Substitutions in a nanobody against a TusA family sulfurtransferase

The target is a sulfurtransferase TusA family protein from Candidatus Heimdallarchaeota archaeon.

Target sequence: MSNESSEVIGIVIDMTDKECPAVLFELKVSMAKIKVGEILKLITNRPKSQKNIPKWCLNNNHELFLMDSSNGKYIFYIKRKH

Starting nanobody, numbered sequentially along the chain: QVQLQESGGGLVQAGGSLRLSCAASGSISSNNTMGWYRQAPGKEREFVAAIKRDGSTLYADSVKGRFTISRDNAKNTVYLQMNSLKPEDTAVYYCAVFRIGYGVTKYWGQGTQVTVSS

A model of the two together, with the target as the first chain:
Amino acid sequence: MSNESSEVIGIVIDMTDKECPAVLFELKVSMAKIKVGEILKLITNRPKSQKNIPKWCLNNNHELFLMDSSNGKYIFYIKRKH
Amino acid sequence: QVQLQESGGGLVQAGGSLRLSCAASGSISSNNTMGWYRQAPGKEREFVAAIKRDGSTLYADSVKGRFTISRDNAKNTVYLQMNSLKPEDTAVYYCAVFRIGYGVTKYWGQGTQVTVSS
Repeated sequence: MSNESSEVIGIVIDMTDKECPAVLFELKVSMAKIKVGEILKLITNRPKSQKNIPKWCLNNNHELFLMDSSNGKYIFYIKRKH
Repeated sequence: QVQLQESGGGLVQAGGSLRLSCAASGSISSNNTMGWYRQAPGKEREFVAAIKRDGSTLYADSVKGRFTISRDNAKNTVYLQMNSLKPEDTAVYYCAVFRIGYGVTKYWGQGTQVTVSS
């Protein structure tokens, strides 16, 4: 029962129209602003993010909880693990 | 590889409730996330809710507080309890199963219609 609570979104960053280096930089900086266990919600409209963000999460040992692609944008829900 | 079977859709009055079910069969990895999406006529498919095997959940803002996602890991079945339904919830609801690694693999059901009349 206690393990079925809804995840908490600690920050939302909108990186619409930003290129990958800027997106990954802001992702790194913003991850440090939330507590371990909280979700960072990242919004982008760059198709390359569909590979780059999951790869970044694995390489940095954070959890990609969900990727949503709708209305011409990509939304990543990334859980801070450390 | 993975077959998804949705059920529980239908016609309901505004303010009413429905419970959707989706049973997954086939080669389901032990580390999976199950979820629900919906698509209204003329609109893009949108995220509704997702649940991991450990019970962790995530909801779209538009349904938070009204919809509850749950799962039965033994039956590989995900449920969506939809309360306080509104006409804007009218859509085809799709079950999805996800595996996340260096990429995302998604399996989709065929959908079940939910119609909320005013």

All structures and binding outcomes here come from computed predictions, not measurements.

Trial 1 changes the nanobody's L to F at position 58 in CDR2 and K to Y at 106 in CDR3. The pair is predicted to be harmless. The pose shifts, and F58 meets target M67 instead of F65 and Y77. Y106 trades a hydrogen bond to the target's M67 backbone for bonds to S5 and E7. The exchanges appear to balance, and the starting design remains the baseline.

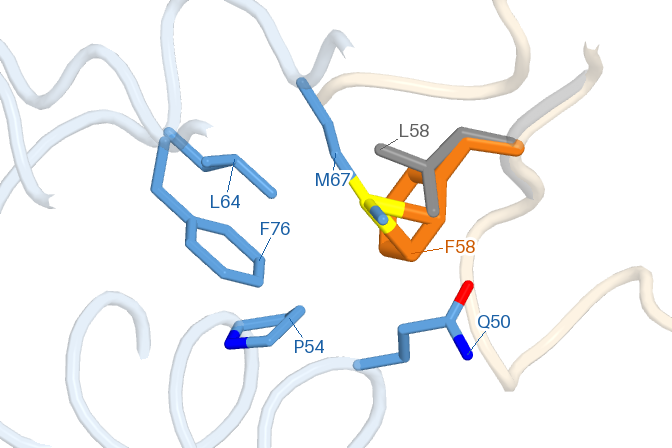
L to F at 58 near target L64 and M67, with the old binder laid onto the new pose, the old side chain gray, the new one orange and target residues blue. Throughout, dashed lines are the polar contacts of just the one model drawn; the text goes by what most predictions agree on, which may be fewer bonds.

Trial 2 makes A to D at 50 in CDR2 and I to L at 100 in CDR3. Predicted affinity falls. The original residues lie against target L66 and L64 respectively, but the variant cannot be placed reliably. Burying an aspartate against leucine is a plausible cost, though the pair leaves the cause open.

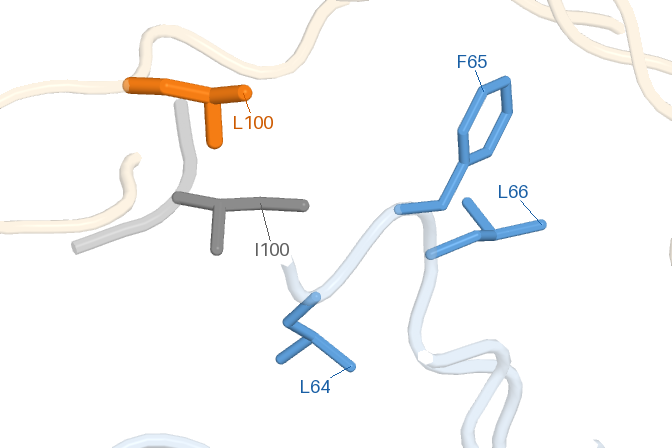
I to L at 100 beside target L64, F65 and L66, with the variant laid onto the earlier pose.

Trial 3 combines L to K at 58 with I to F at 100, for a predicted loss. No dependable pose emerges. Lysine may suit the target's F65 and Y77 rings less well than leucine, or phenylalanine may be too bulky beside target L64.

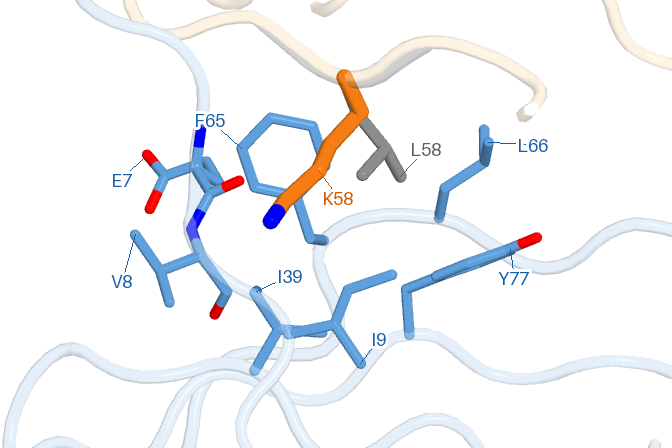
L to K at 58 near target I9, F65 and Y77, with the variant laid onto the earlier pose.

With K to R at 52 in CDR2 and L to F at 58, trial 4 is computed to be unfavorable. Its binding geometry is uncertain. The original K52 forms a salt bridge with target E63 and rests against F65. Since F58 is tolerated in trial 1, arginine's broader tip is the likelier problem, despite the preserved charge.

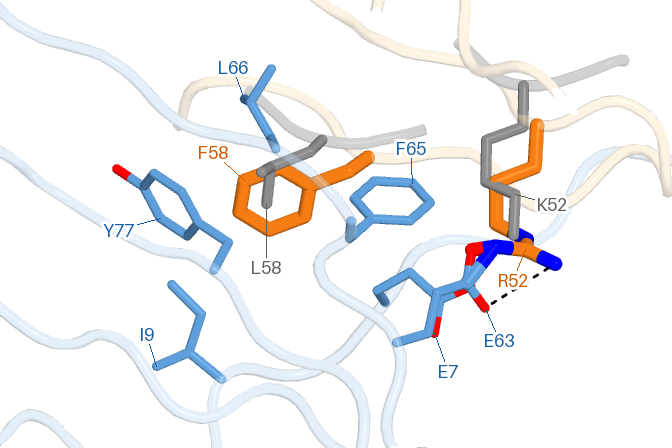
K to R at 52 and L to F at 58 near target E63, F65 and Y77.

Trial 5 makes three CDR3 substitutions: F to L at 98, Y to T at 102 and K to R at 106. Predicted affinity holds steady. L98 keeps the contact with target L66, and R106 keeps the bond to the M67 backbone. T102 gives up tyrosine's contacts with target K55 and L58, perhaps offset by a new hydrogen bond from nanobody T33 to the target's F65 backbone.

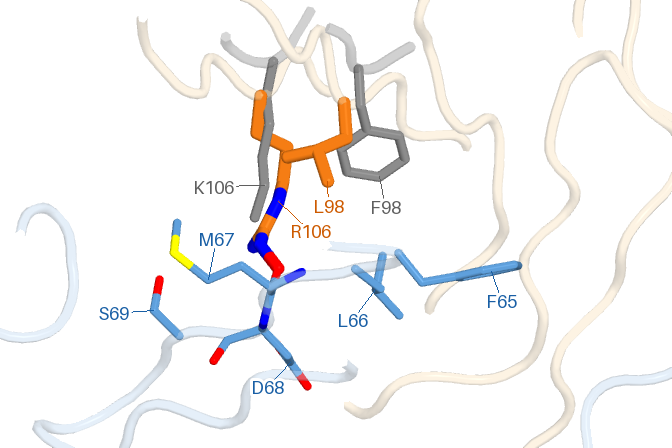
F to L at 98 and K to R at 106 near target L66, M67 and D68.

In trial 6, I to L at 100 and Y to H at 102 leave the modelled interaction about as strong. L100 finds a hydrophobic partner in target L66 instead of L64, while H102 has no lasting contact. Tolerance of L100 here points toward D50 as the trouble in trial 2.

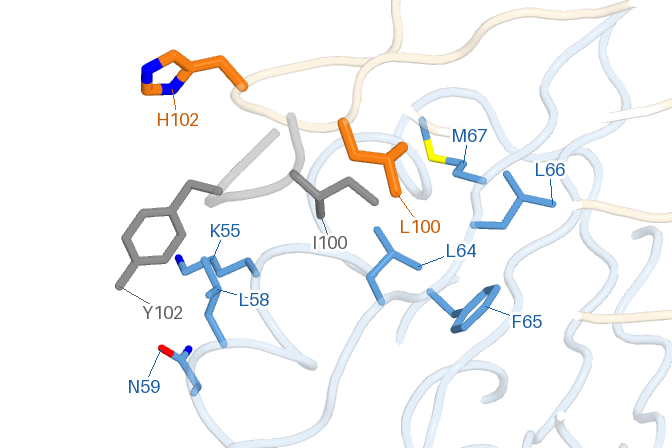
I to L at 100 and Y to H at 102 near target K55, L58, L64 and L66.

Trial 7 pairs L to R at 58 with G to D at 101 in CDR3. The modelled interaction gets weaker, and the pose is unresolved. As in trial 3, a positive charge replaces the leucine facing target F65 and Y77. However, aspartate also replaces a flexible glycine grazing target P54, so either could be responsible.

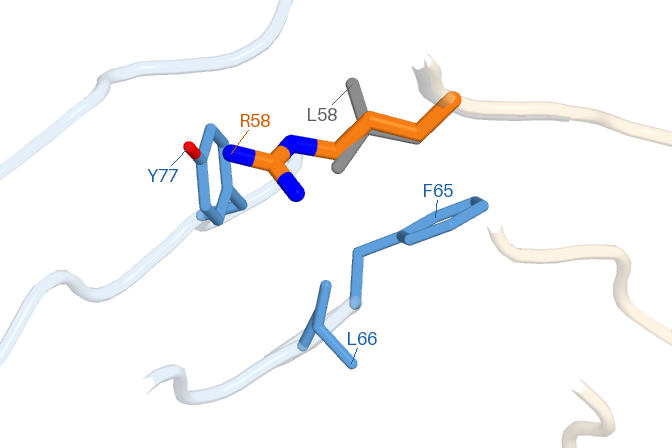
L to R at 58 near target F65, L66 and Y77, with the variant laid onto the earlier pose.

Trial 8 brings S to I at 56 in CDR2, Y to F at 102 and V to T at 104 in CDR3. The set is computed to be neutral. I56 still touches target E7 and F65 but cannot make serine's hydrogen bond to E7. F102 leaves the target's helix, T104 only skims target M67, and nanobody I100 loses target L64. These thinner contacts do not explain the even result.

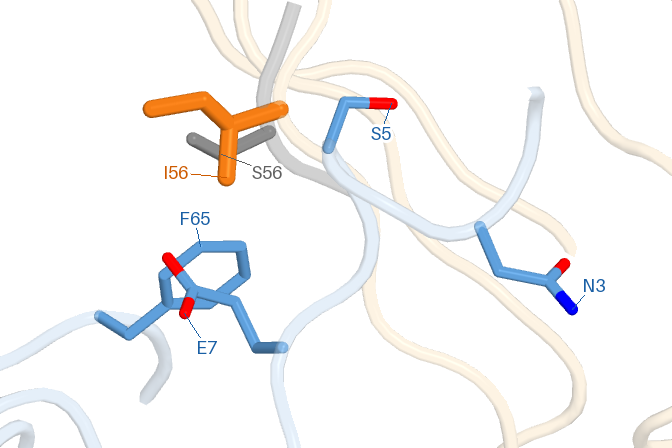
S to I at 56 near target S5, E7 and F65.

Trial 9 tries L to T at 58, Y to V at 102 and G to P at 103, with no predicted gain or loss. The nanobody adopts a different pose. T58 leaves target F65 and Y77 to hydrogen-bond with S69, P103 meets target S6 and E7, and V102 has no steady partner. This says little about threonine in the original site, and the baseline is still the starting design.

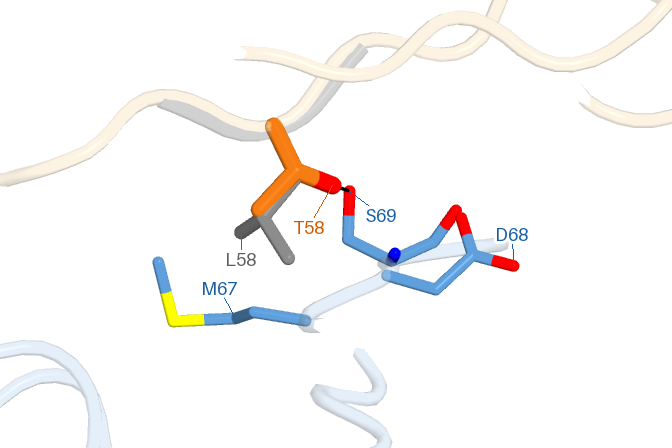
L to T at 58 near target M67, D68 and S69, with the old binder laid onto the new pose.

Trial 10 introduces G to R at 55 and T to A at 57 in CDR2, plus G to N at 103. Predicted affinity rises, and this becomes the baseline. A57 retains threonine's bond to target E7, which needs only backbone atoms. R55 brushes target E4 rather than N3, and N103 brushes K51 rather than P54. Nanobody K106 gains a hydrogen bond to target S69, while S56 loses target F65. Arginine may suit the target's acidic N-terminal stretch, but no substitution can be credited alone.

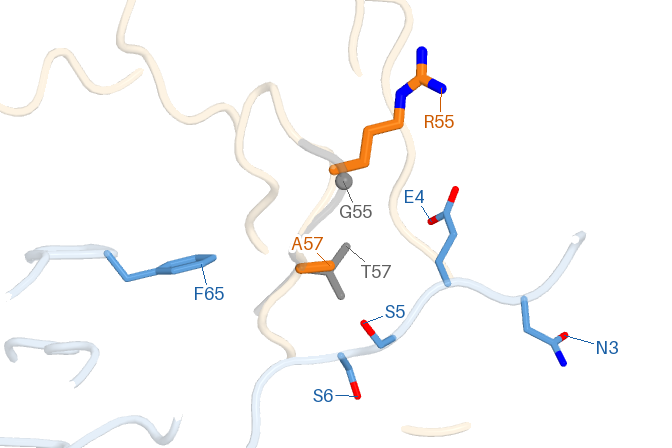
G to R at 55 and T to A at 57 near target N3, E4, S5 and S6.

Trial 11 makes Y to V at 102, N to G at 103 and K to T at 106, which together are predicted to be harmless. Their contacts with target L58, K51 and S69, respectively, all fade. This suggests that neither N103 nor the S69 bond is essential to the preceding predicted gain. The baseline stays.

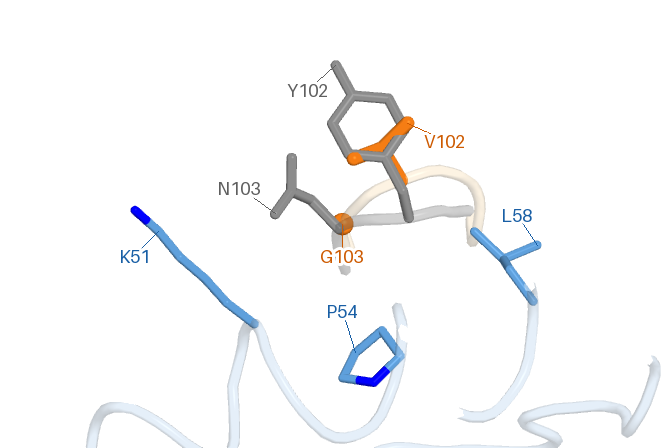
Y to V at 102 and N to G at 103 near target K51, P54 and L58.

In trial 12, R to E at 99 in CDR3 and Y to V at 102 bring a predicted gain, and both are carried forward. V102 keeps tyrosine's contact with target L58, and nanobody T33 now rests against target F65. Neither residue at 99 touches the target steadily. The charge reversal may act indirectly through loop shape, but it is never tested alone.

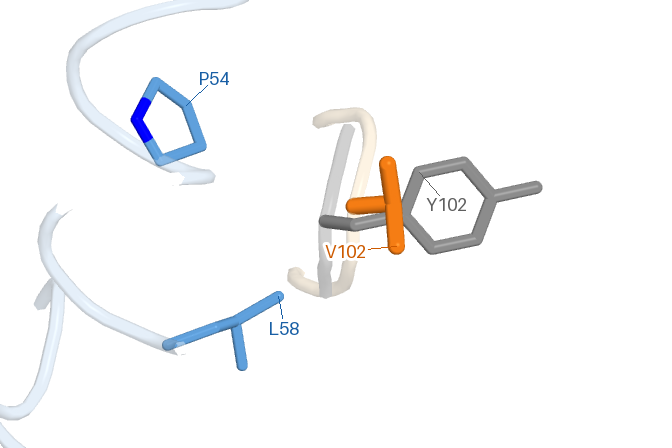
Y to V at 102 near target P54 and L58.

Trial 13 changes only I to E at 100 and is predicted to be harmful. Glutamate scarcely reaches target L64. Nanobody T33 loses both its backbone bond and its packing with target F65, and new contacts with target D68 and S6 do not compensate. A charged side chain seems poorly suited to this hydrophobic spot.

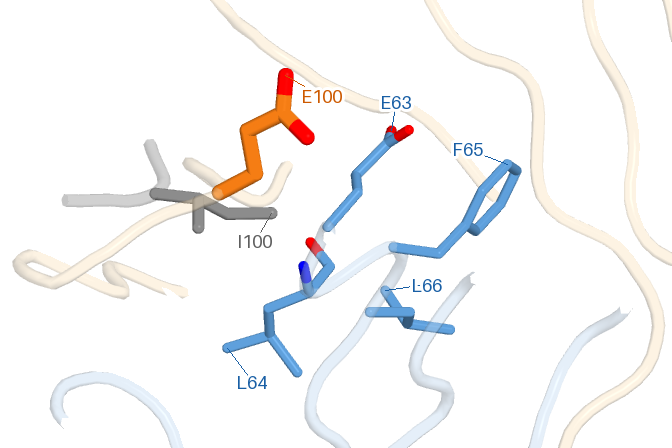
I to E at 100 near target E63, L64, F65 and L66.

Trial 14, V to M at 102, leaves predicted affinity essentially unchanged. The longer methionine reaches target K55 as well as L58, but the extra contact apparently adds little. Valine stays in the baseline.

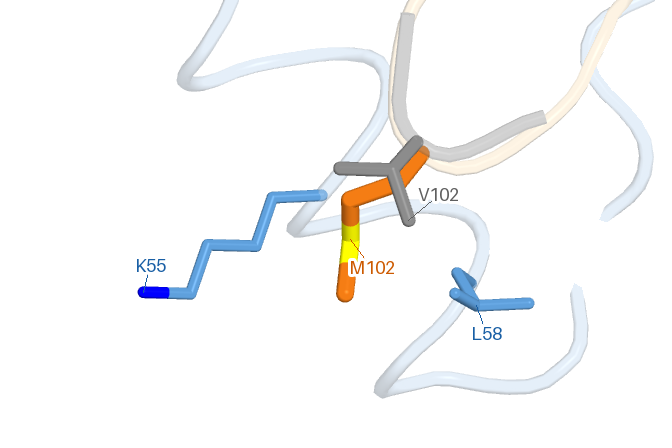
V to M at 102 beside target K55 and L58.

Trial 15 substitutes F to Q at 98, and the modelled interaction gets stronger. Phenylalanine lies against target L66, whereas glutamine touches M67 and hydrogen-bonds to its backbone. Nanobody A50 gains contact with target L66, and V104 with target P54. The amide probably satisfies an exposed strand backbone group, which a nonpolar side chain cannot do. Q98 joins the baseline.

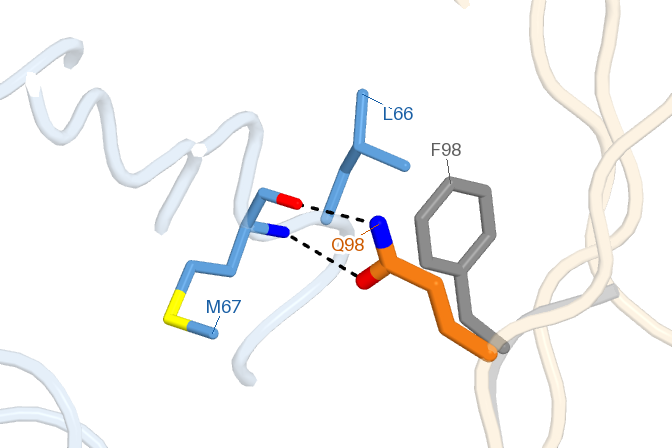
F to Q at 98 beside target L66 and M67.

Trial 16, I to G at 100, is computed to be unfavorable. Without a side chain, the contact with target L64 disappears. Nanobody T33 also loses its packing against target F65, and K106 its bond to S69, although V102 gains target K55. Together with trial 13, this suggests that position 100 needs nonpolar bulk.

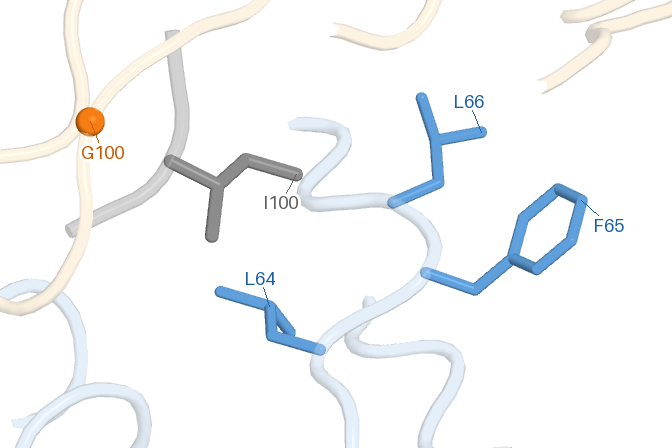
I to G at 100 near target L64, F65 and L66.

Trial 17 combines S to D at 56 with V to F at 104, and predicted affinity falls. D56 gains a salt bridge to target K79 and a hydrogen bond to S5, but puts negative charge beside E7, serine's former bonding partner. F104 adds target L64 to valine's P54 and M67 contacts, while nanobody A50, I100 and V102 lose their leucine partners. Repulsion, crowding or both may outweigh the additions.

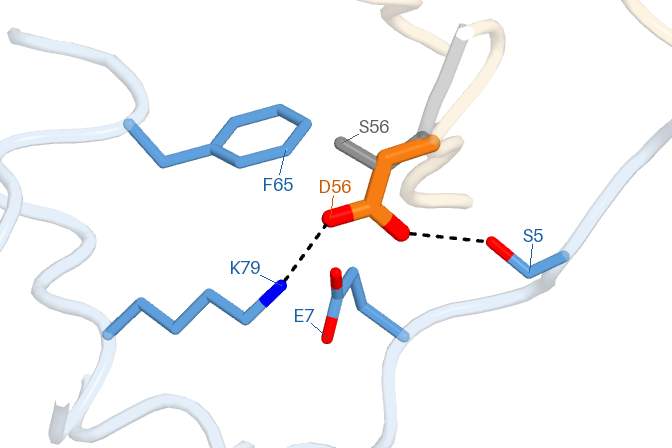
S to D at 56 near target S5, E7, F65 and K79.

Trial 18 makes R to H at 55 and G to P at 101, for a predicted loss. Like arginine, H55 only grazes the target's N-terminal stretch. P101 loses glycine's light contact with target P54 and L58, and nanobody K106 loses its bond to target S69. Reduced positive charge or a stiffer CDR3 could explain the result.

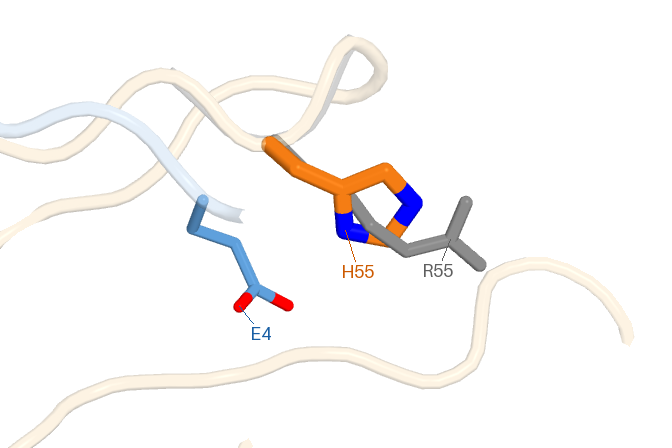
R to H at 55 near target E4.

The best design is the baseline from trial 15, carrying R55, A57, Q98, E99, V102 and N103. Its modelled interface is confident, and its predicted gain over the start is large.

Final sequence: QVQLQESGGGLVQAGGSLRLSCAASGSISSNNTMGWYRQAPGKEREFVAAIKRDRSALYADSVKGRFTISRDNAKNTVYLQMNSLKPEDTAVYYCAVQEIGVNVTKYWGQGTQVTVSS

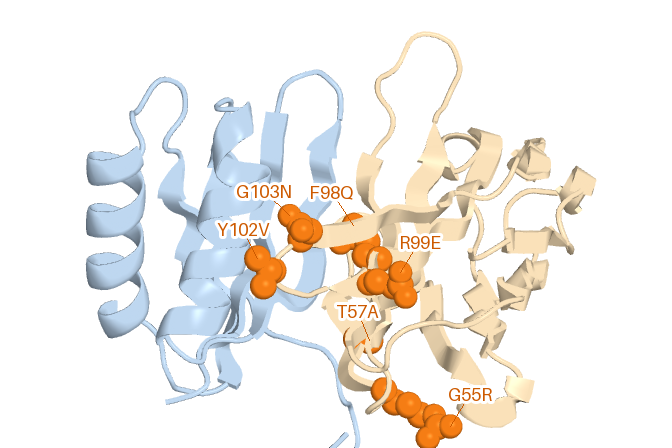
The final complex, with the target pale blue, the nanobody pale orange and side chains that differ from the start as orange spheres.

The predictions favor a binder that covers the target's E63 to S69 strand with nonpolar side chains while hydrogen-bonding to its backbone. The clearest preferences are a medium-sized aliphatic residue at nanobody position 100, facing target L64, and glutamine at 98, bonding to target M67. In the favored design, nanobody F47 and A50 cover target L66, L58 meets target I9, F65 and Y77, and V104 meets target P54 and M67. Polar support comes from nanobody T33 to the target's F65 backbone, K52 to target E63, and S56 and the A57 backbone to target E7. Positions 102 and 106 appear permissive.

The predictions disfavor glutamate or glycine at 100. Less certainly, because these come in pairs, they argue against aspartate at 50 or 56, arginine at 52, positive charge at 58, aromatic bulk at 100 or 104, and replacing R55 or G101.